User: The target is a spore coat protein from Clostridia, possibly just one domain of it.

Target sequence: MANQKQQIAVKNLLSLNDILGAEKLCYEKLEAYIEQAKDKELIALLTDLKQSAQAHYGAVYNYLKSHQQ

Starting antibody Fv: VH: QVQLVQSGAEVKKPGSSVKVSCKASGGTFSSLVISWVRQAPGQGLEWMGGIFPPFGKPNYAQKFQGRVTITADESSAYMELSSLRSEDTAVYYCATPGDYTSYGSFAYWGQGTLVTVSS VL: DIQMTQSPSTLSASVGDRVTITCRASQNISNLLAWYQQKPGKAPNLLIYKASNLHTGVPSRFSGSGSGTEFTLTISSLQPDDLATYYCQQYLQLYTFGQGTKVEVK

A model of the two together, with the target as the first chain:
């Protein structure tokens, strides 16, 4: 029972760590694109997407922190 | 439900610095954007800066750049304001979205810390 | 810097009145705007996020609308508990608050 839960948690941990990396990279790319953009409506869209990536990162990070044993 | 508890009121002399703490309970603090907002007597709200602890790099309002330092650990956030002046007399709040559904808005606020700067 | 301008600065109304507060952004902020209520001696309370979404526990007489540069907070029927100062806040580029609107009873 405990070994089965740990094995499932390890697979989820690896997948969630991959998601963290992707969300952080997305955030960083969006920051760079915003610095290059001139159109105000585009900047608004990119900023909204950037904040969403940060929120997704926080949610996954929080799940991992609360399940580390 | 995140609850934010701040350190107590402080009286400071001009030219000194103050460090205000903000402790989270009832939730995971290290995964939240933590911002510091101040309010001078009879005035409006002014954002000073914030930190997303997993990224570790704070952002500061231009007005406070060079005087403010924001840090965090797993359960607490800290704001240090240096070279204090009388116009820095204010209530200082920490604030957070609490979760990802209201990320950029501040759903939870500390009780505030009055910092009085006088000679 | 994105500047947020609220109007009016002070508003007098009677209980039961429809109250409207306006917030203007100096540039397009999409729907990334929040509204807060603050009573004297208390921390602000979040009312609305993303321009129109009611925060949990906020009475349904509060509503928000707008996008881009013009935003409105509406109280459909003012109650005594609604006497407070109201702030808008953009969160597209860091954070900026409006100067506040104080709502008083006539």
């Amino acid at each position: 029972m405990a070994n089965q839960k740990q094995q499932i948690a390890v697979k989820n941990l690896l997948s969630l760590n991959d998601i963290l990396g992707a969300e952080k990279l997305c955030y960083e790319k969006l920051e760079a694109y915003i610095e290059q953009a001139k159109d105000k409506e585009l900047i608004a869209l990119l900023t909204d997407l950037k904040q969403s990536a940060q929120a997704h990162y926080g949610a996954v990070y929080n799940y991992l922190k609360s399940h580390q044993q | 439900q995140v609850q934010l508890v701040q350190s107590g009121a402080e009286v400071k002399k001009p030219g000194s610095s103050v460090k205000v703490s903000c402790k989270a309970s009832g939730g995971t603090f290290s995964s939240l954007v933590i911002s510091w907002v101040r309010q001078a007597p009879g005035q409006g709200l002014e954002w000073m800066g914030g930190i997303f602890p997993p990224f570790g790099k704070p952002n500061y309002a231009q007005k406070f750049q060079g005087r403010v330092t924001i840090t965090a650990d797993e359960s607490s956030a800290y704001m240090e304001l240096s070279s204090l002046r009388s116009e820095d007399t204010a209530v200082y709040y920490c604030a957070t979205p609490g979760d990802y559904t209201s990320y950029g808005s501040f759903a939870y606020w500390g009780q505030g810390t009055l910092v009085t700067v006088s000679s | 810097d994105i500047q947020m301008t609220q109007s009016p600065s002070t508003l007098s109304a009677s209980v039961g009145d429809r109250v409207t507060i306006t917030c203007r952004a100096s540039q397009n902020i999409s729907n990334l705007l929040a509204w807060y209520q603050q009573k004297p001696g208390k921390a602000p309370n979040l009312l609305i996020y993303k321009a129109s979404n009611l925060h949990t526990g906020v009475p349904s007489r509060f509503s928000g609308s707008g996008s881009g540069t013009e935003f409105t907070l509406t109280i459909s029927s003012l109650q005594p508990d609604d006497l407070a100062t109201y702030y808008c806040q953009q969160y597209l580029q860091l954070y900026t608050f409006g100067q506040g609107t104080k709502v008083e009873v006539k």

Where is the site?

Model: It is a helical surface, formed by residues between Lys24 and Lys65. All structures and binding effects here are computed predictions, not experimental results. Numbering is sequential along each chain; antibody residues are marked VH or VL, and unmarked ones are the target's. Each round is compared with the parent sequence, the best design so far.

User: What do VH p.Pro54Phe and VH p.Tyr100Phe do?

Model: These positions lie in CDR-H2 and CDR-H3, and their contacts are unknown because the starting antibody has no reliable placement. The pair is predicted to be deleterious. The variant cannot be placed either, leaving no structural explanation.

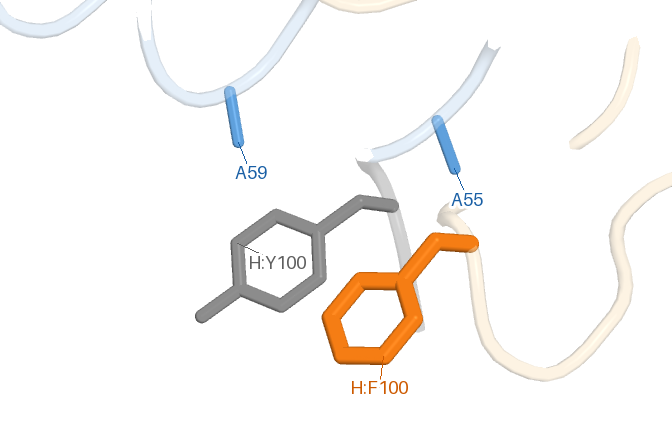
VH p.Tyr100Phe near Ala55 and Ala59, with the old side chain gray, the new one orange and target residues blue. Throughout, dashed lines are the polar contacts of just the one model drawn; the text counts only contacts that most of the models share.

User: And VH p.Phe52Leu with VL p.Tyr91Asn?

Model: These replace aromatic rings in CDR-H2 and CDR-L3, again with unknown partners. The variant is predicted to bind worse. Its position remains uncertain, and the parent sequence stays.

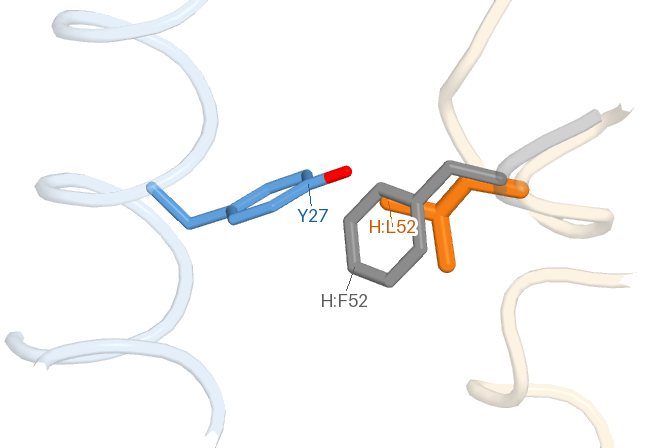
VH p.Phe52Leu near Tyr27, with the old binder laid onto the new pose.

User: What about VH p.Ser30Tyr with VL p.Tyr91Gly?

Model: One adds a ring to CDR-H1 and the other removes one from CDR-L3; neither old residue has dependable contacts. The predicted effect is strongly positive, and both changes carry forward. A defined complex emerges, with VH Tyr30 against Tyr61 and Lys65, while VL Gly91 makes no consistent contact. The new ring may provide an anchor and the glycine may make room, but their contributions cannot be separated.

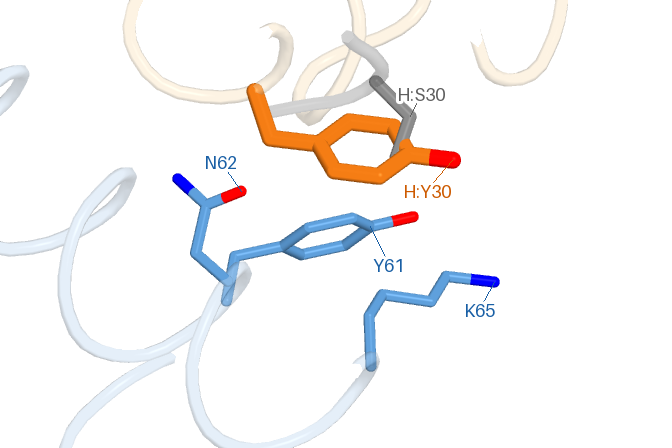
VH p.Ser30Tyr beside Tyr61, Asn62 and Lys65.

User: How do VH p.Ser31Leu and VH p.Phe55Leu fare?

Model: VH Ser31, in CDR-H1, hydrogen-bonds to Asn62, and VH Phe55, in CDR-H2, rests against Lys24, Tyr27 and Tyr57. The variant is expected to be a much weaker binder. It has no dependable pose, perhaps because leucine supplies neither the hydroxyl nor the flat aromatic face.

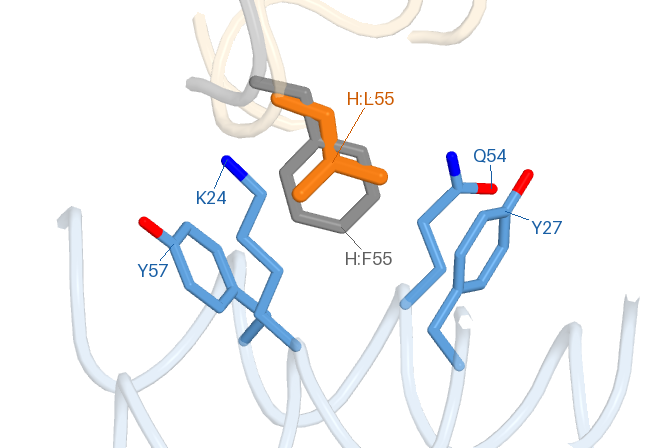
VH p.Phe55Leu near Lys24, Tyr27, Gln54 and Tyr57, with the variant laid onto the earlier pose.

User: What happens with VH p.Phe52Met and VL p.Leu92Thr?

Model: VH Phe52 lies against Gln54 and Tyr57, while VL Leu92, in CDR-L3, touches Ile43. Together the changes are predicted to be strongly deleterious. The placement becomes uncertain. Flexible methionine and short threonine may each cover less of the helix.

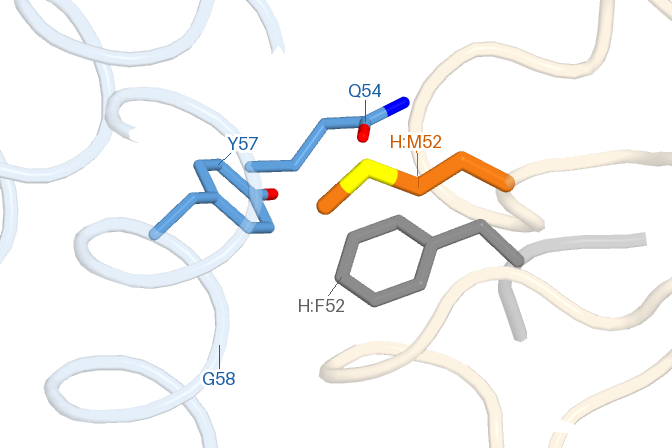
VH p.Phe52Met near Gln54, Tyr57 and Gly58.

User: And VH p.Phe52Asn with VH p.Tyr100Leu?

Model: The first ring meets Gln54 and Tyr57, and the second covers Ser52 and Ala55. This design is predicted to bind far worse, with no reliable pose. Small target residues leave shallow surfaces that rings probably fill well, though either replacement could be responsible.

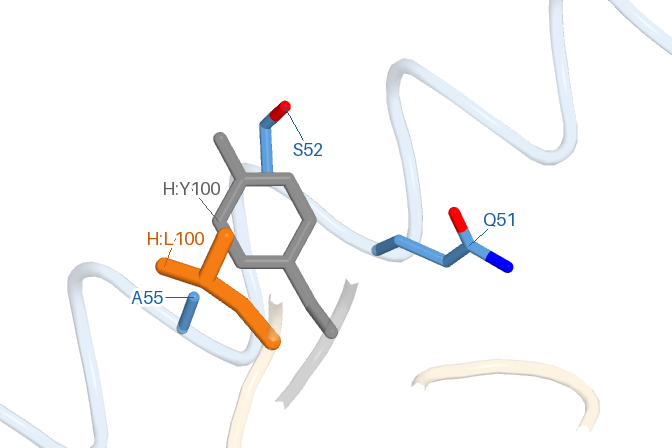
VH p.Tyr100Leu near Gln51, Ser52 and Ala55.

User: What about VH p.Tyr30Phe with VH p.Phe55Glu?

Model: VH Tyr30 touches Tyr61 and Lys65; VH Phe55 touches Lys24, Tyr27 and Tyr57. The predicted effect is negative. The antibody shifts, VH Phe30 keeps only Tyr61, and VH Glu55 keeps only Tyr27. The glutamate also approaches Glu28 and Glu31, so charge repulsion is a plausible cause.

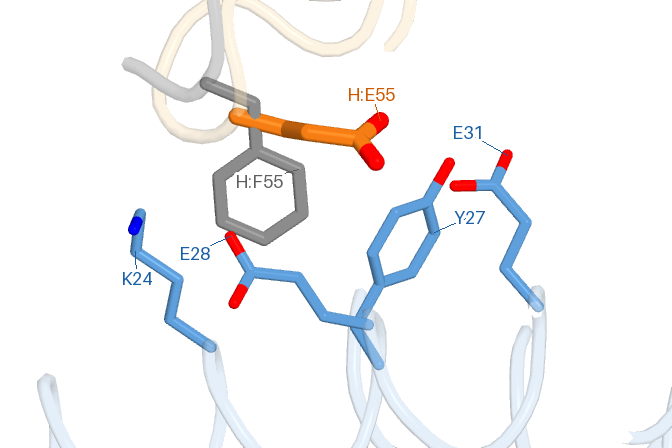
VH p.Phe55Glu near Lys24, Tyr27, Glu28 and Glu31, with the old binder laid onto the new pose.

User: How about VH p.Tyr100Val with VH p.Tyr103Asn?

Model: Both are in CDR-H3. VH Tyr100 covers Ser52 and Ala55, while VH Tyr103 lies along Thr47, Asp48 and Gln51, hydrogen-bonding to Asp48. The variant is expected to be a weaker binder. VH Val100 only grazes Ala55, and VH Asn103 keeps the hydrogen bond without the packing. That bond alone apparently cannot make up for the missing rings.

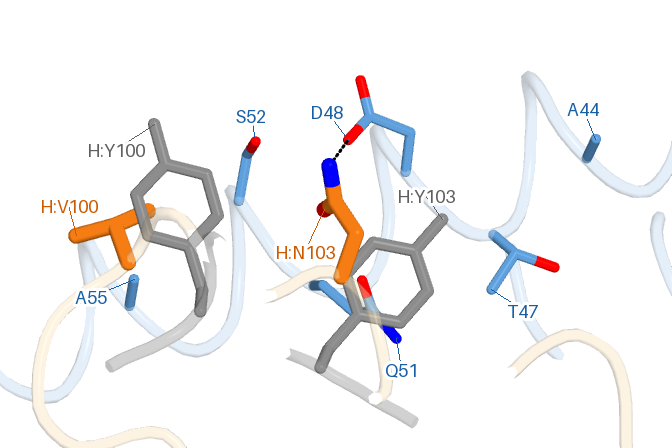
VH p.Tyr103Asn and VH p.Tyr100Val with Ala44, Thr47, Asp48, Gln51, Ser52 and Ala55.

User: What does VH p.Pro58Thr do by itself?

Model: This CDR-H2 proline has no steady contact with the target. The change is predicted to be beneficial and joins the parent sequence. Threonine makes no steady contact either, but the pose shifts: VH Ser31 and VH Phe52 reach Gly58, and VH Lys57 meets Tyr27. Meanwhile, VH Tyr30 loses Lys65, VH Tyr100 loses Ala55 and VH Tyr103 loses Thr47. Removing proline's backbone constraint may let the loop settle differently.

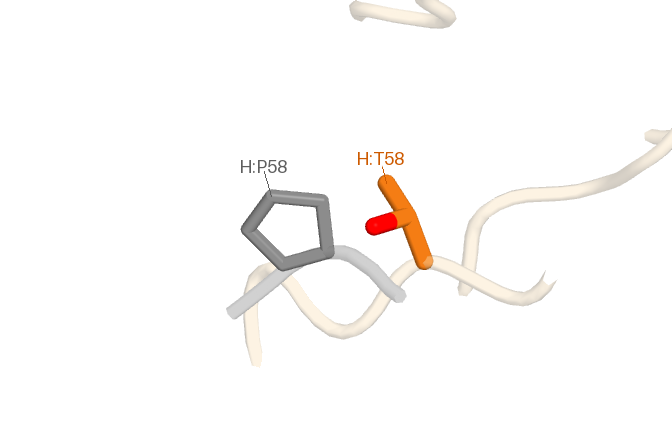
VH p.Pro58Thr, with no target residue close enough to draw.

User: And VH p.Tyr30Phe with VL p.Gln93Trp?

Model: VH Tyr30 now rests on Tyr61, while VL Gln93, in CDR-L3, has no consistent partner. The pair is predicted to bind better, and both changes are kept. VH Phe30 retains Tyr61, suggesting the hydroxyl is dispensable, and VL Trp93 lays its broad ring on Thr47. VL Tyr95 gains a hydrogen bond to Gln51, although VL Ser30 loses one to Asp48 and VH Lys57 leaves Tyr27. The added packing may explain the gain, but neither change is isolated.

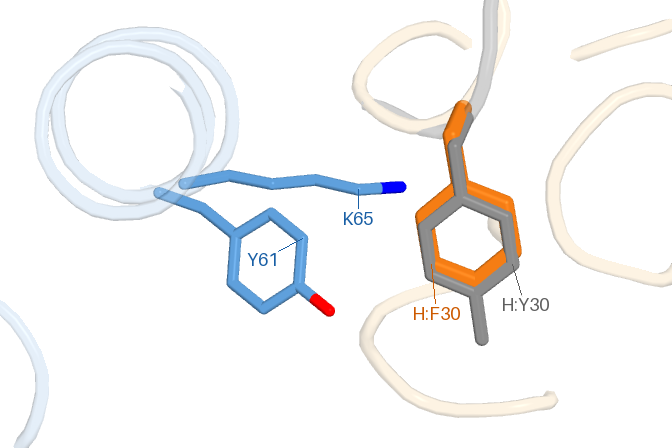
VH p.Tyr30Phe near Tyr61 and Lys65.

User: What about VH p.Phe30Ser with VL p.Gly91Tyr?

Model: These restore the starting residues. VH Phe30 sits on Tyr61, and the backbone of VL Gly91 now hydrogen-bonds to Gln51. The predicted effect is strongly negative, and the defined pose disappears. This supports the earlier inference that the ring, the room left by glycine, or both help seat the antibody.

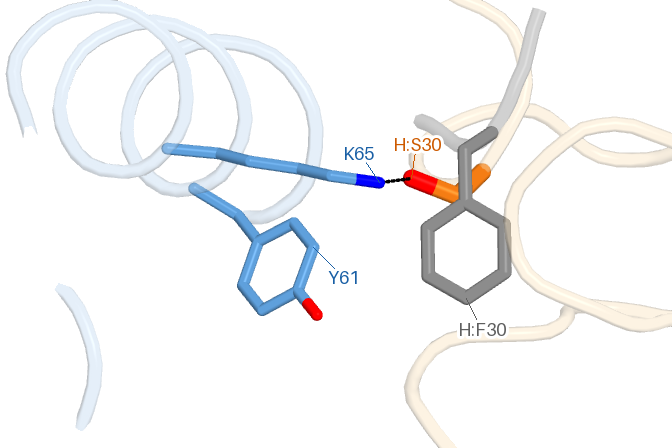
VH p.Phe30Ser near Tyr61 and Lys65.

User: How does VH p.Ser31Asn fare alone?

Model: The serine nestles against Gly58 and Asn62. The variant is expected to be a far weaker binder. Asparagine keeps both partners, but VH Thr28 loses Asn62, VH Phe30 loses Tyr61 and VH Phe52 loses Gly58. A larger side chain probably props its neighbors away, which would also fit the earlier leucine result.

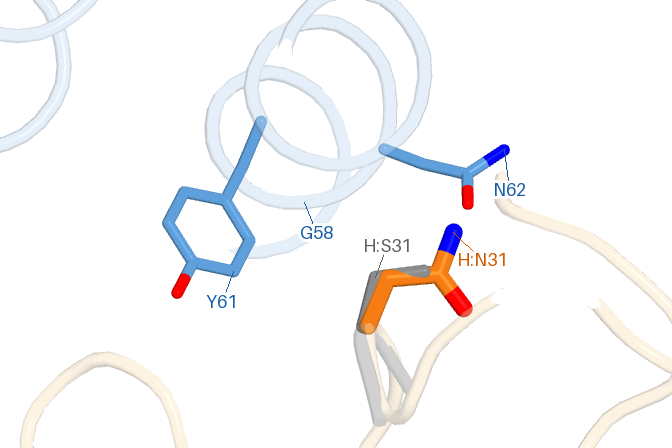
VH p.Ser31Asn beside Gly58, Tyr61 and Asn62.

User: And VL p.Leu32Tyr?

Model: This CDR-L1 leucine touches Asp48. The change is predicted to be strongly deleterious. The tyrosine hydrogen-bonds to Asp48 and contacts both it and Gln51, but VH Tyr103 loses its own bond to Asp48 and its contact with Ser52. The two tyrosines seem to compete, so added contacts here come at a neighbor's expense.

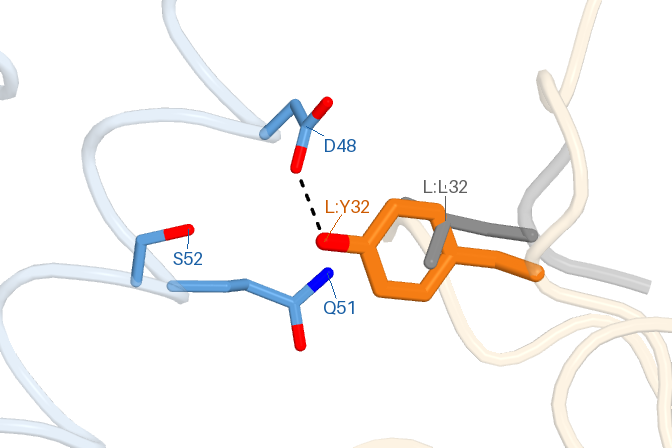
VL p.Leu32Tyr near Asp48, Gln51 and Ser52.

User: What do VH p.Phe55Asp and VH p.Tyr100Ile do?

Model: VH Phe55 meets Lys24, Tyr27 and Tyr57, and VH Tyr100 now spans Ala55, Gly58 and Ala59. The design is predicted to bind much worse. VH Asp55 offers only a hydrogen bond to Tyr27, while VH Ile100 touches Ala55 and His56. Some contacts appear elsewhere, but VH Thr28, VH Phe30 and VL Trp93 lose their partners. Losing both rings probably unsettles the wider interface.

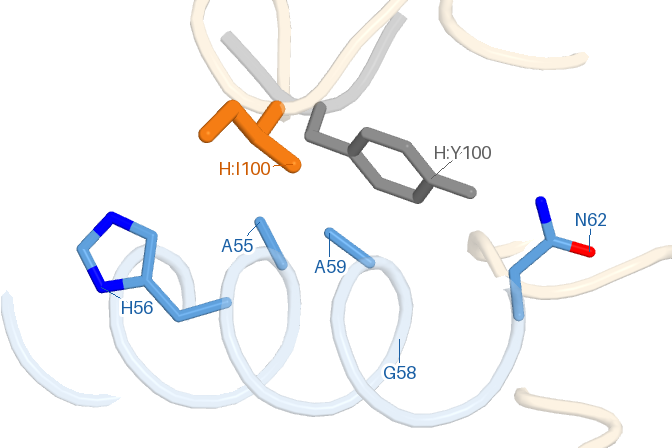
VH p.Tyr100Ile among Ala55, His56, Gly58, Ala59 and Asn62.

User: What about VH p.Tyr100Asn with VH p.Gly104Lys?

Model: VH Tyr100 covers Ala55, Gly58 and Ala59, and VH Gly104, also in CDR-H3, just brushes Gln51. The predicted effect is strongly negative, with no trustworthy placement. Asparagine may suit that nonpolar patch poorly, and lysine may crowd the loop.

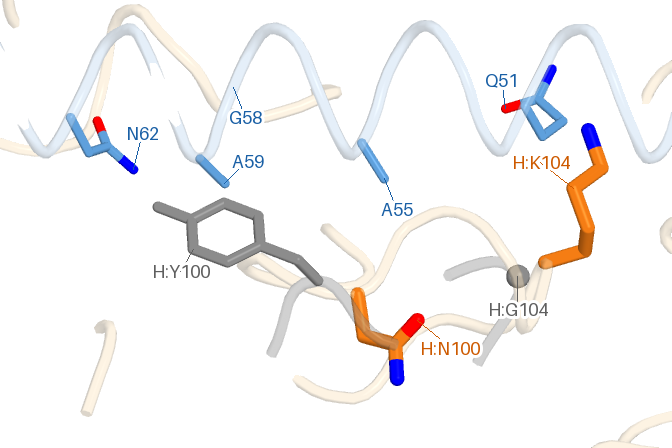
VH p.Tyr100Asn and VH p.Gly104Lys near Gln51, Ala55, Gly58, Ala59 and Asn62.

User: Which design is best overall?

Model: The one carrying VH p.Ser30Phe, VH p.Pro58Thr, VL p.Tyr91Gly and VL p.Gln93Trp. It is predicted to bind far better than the start, with a confidently modelled interface.

Final sequence: VH: QVQLVQSGAEVKKPGSSVKVSCKASGGTFFSLVISWVRQAPGQGLEWMGGIFPPFGKTNYAQKFQGRVTITADESSAYMELSSLRSEDTAVYYCATPGDYTSYGSFAYWGQGTLVTVSS VL: DIQMTQSPSTLSASVGDRVTITCRASQNISNLLAWYQQKPGKAPNLLIYKASNLHTGVPSRFSGSGSGTEFTLTISSLQPDDLATYYCQQGLWLYTFGQGTKVEVK

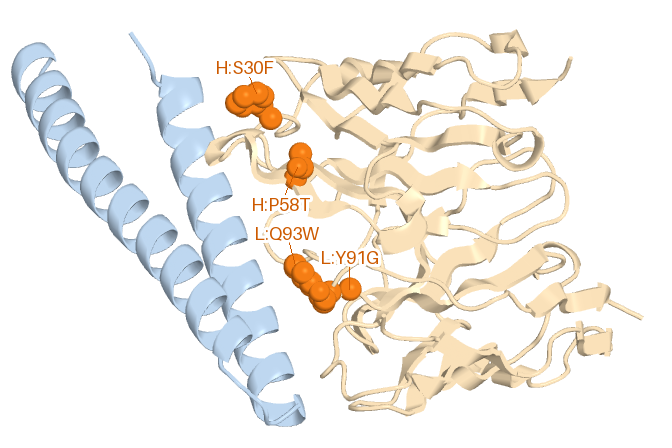
The final complex, with the target pale blue, the binder pale orange and side chains that differ from the start as orange spheres.

User: What does this target want from a binder?

Model: The predictions favor aromatic coverage of its helices: VH Phe30 on Tyr61, VH Phe52 on Gln54, Tyr57 and Gly58, VH Phe55 on Lys24, Tyr27 and Tyr57, VH Tyr100 over Ala55, Gly58 and Ala59, and VL Trp93 on Thr47. Much of this evidence comes from paired changes, so individual contributions are uncertain.

Polar contacts complete the modelled interface. VH Tyr103 hydrogen-bonds to Asp48, while Gln51 bonds to VL Tyr95 and the backbones of VL Gly91 and VL Leu92. VH Lys57 and framework VH Glu74 form salt bridges with Glu31 and Lys65, respectively, though neither is varied.

The predictions also favor small residues at VH 31 and VL 91, leucine at VL 32, and threonine over proline at VH 58. They argue against shrinking the contacting rings, placing acids at VH 55, or adding bulk that displaces a neighbor.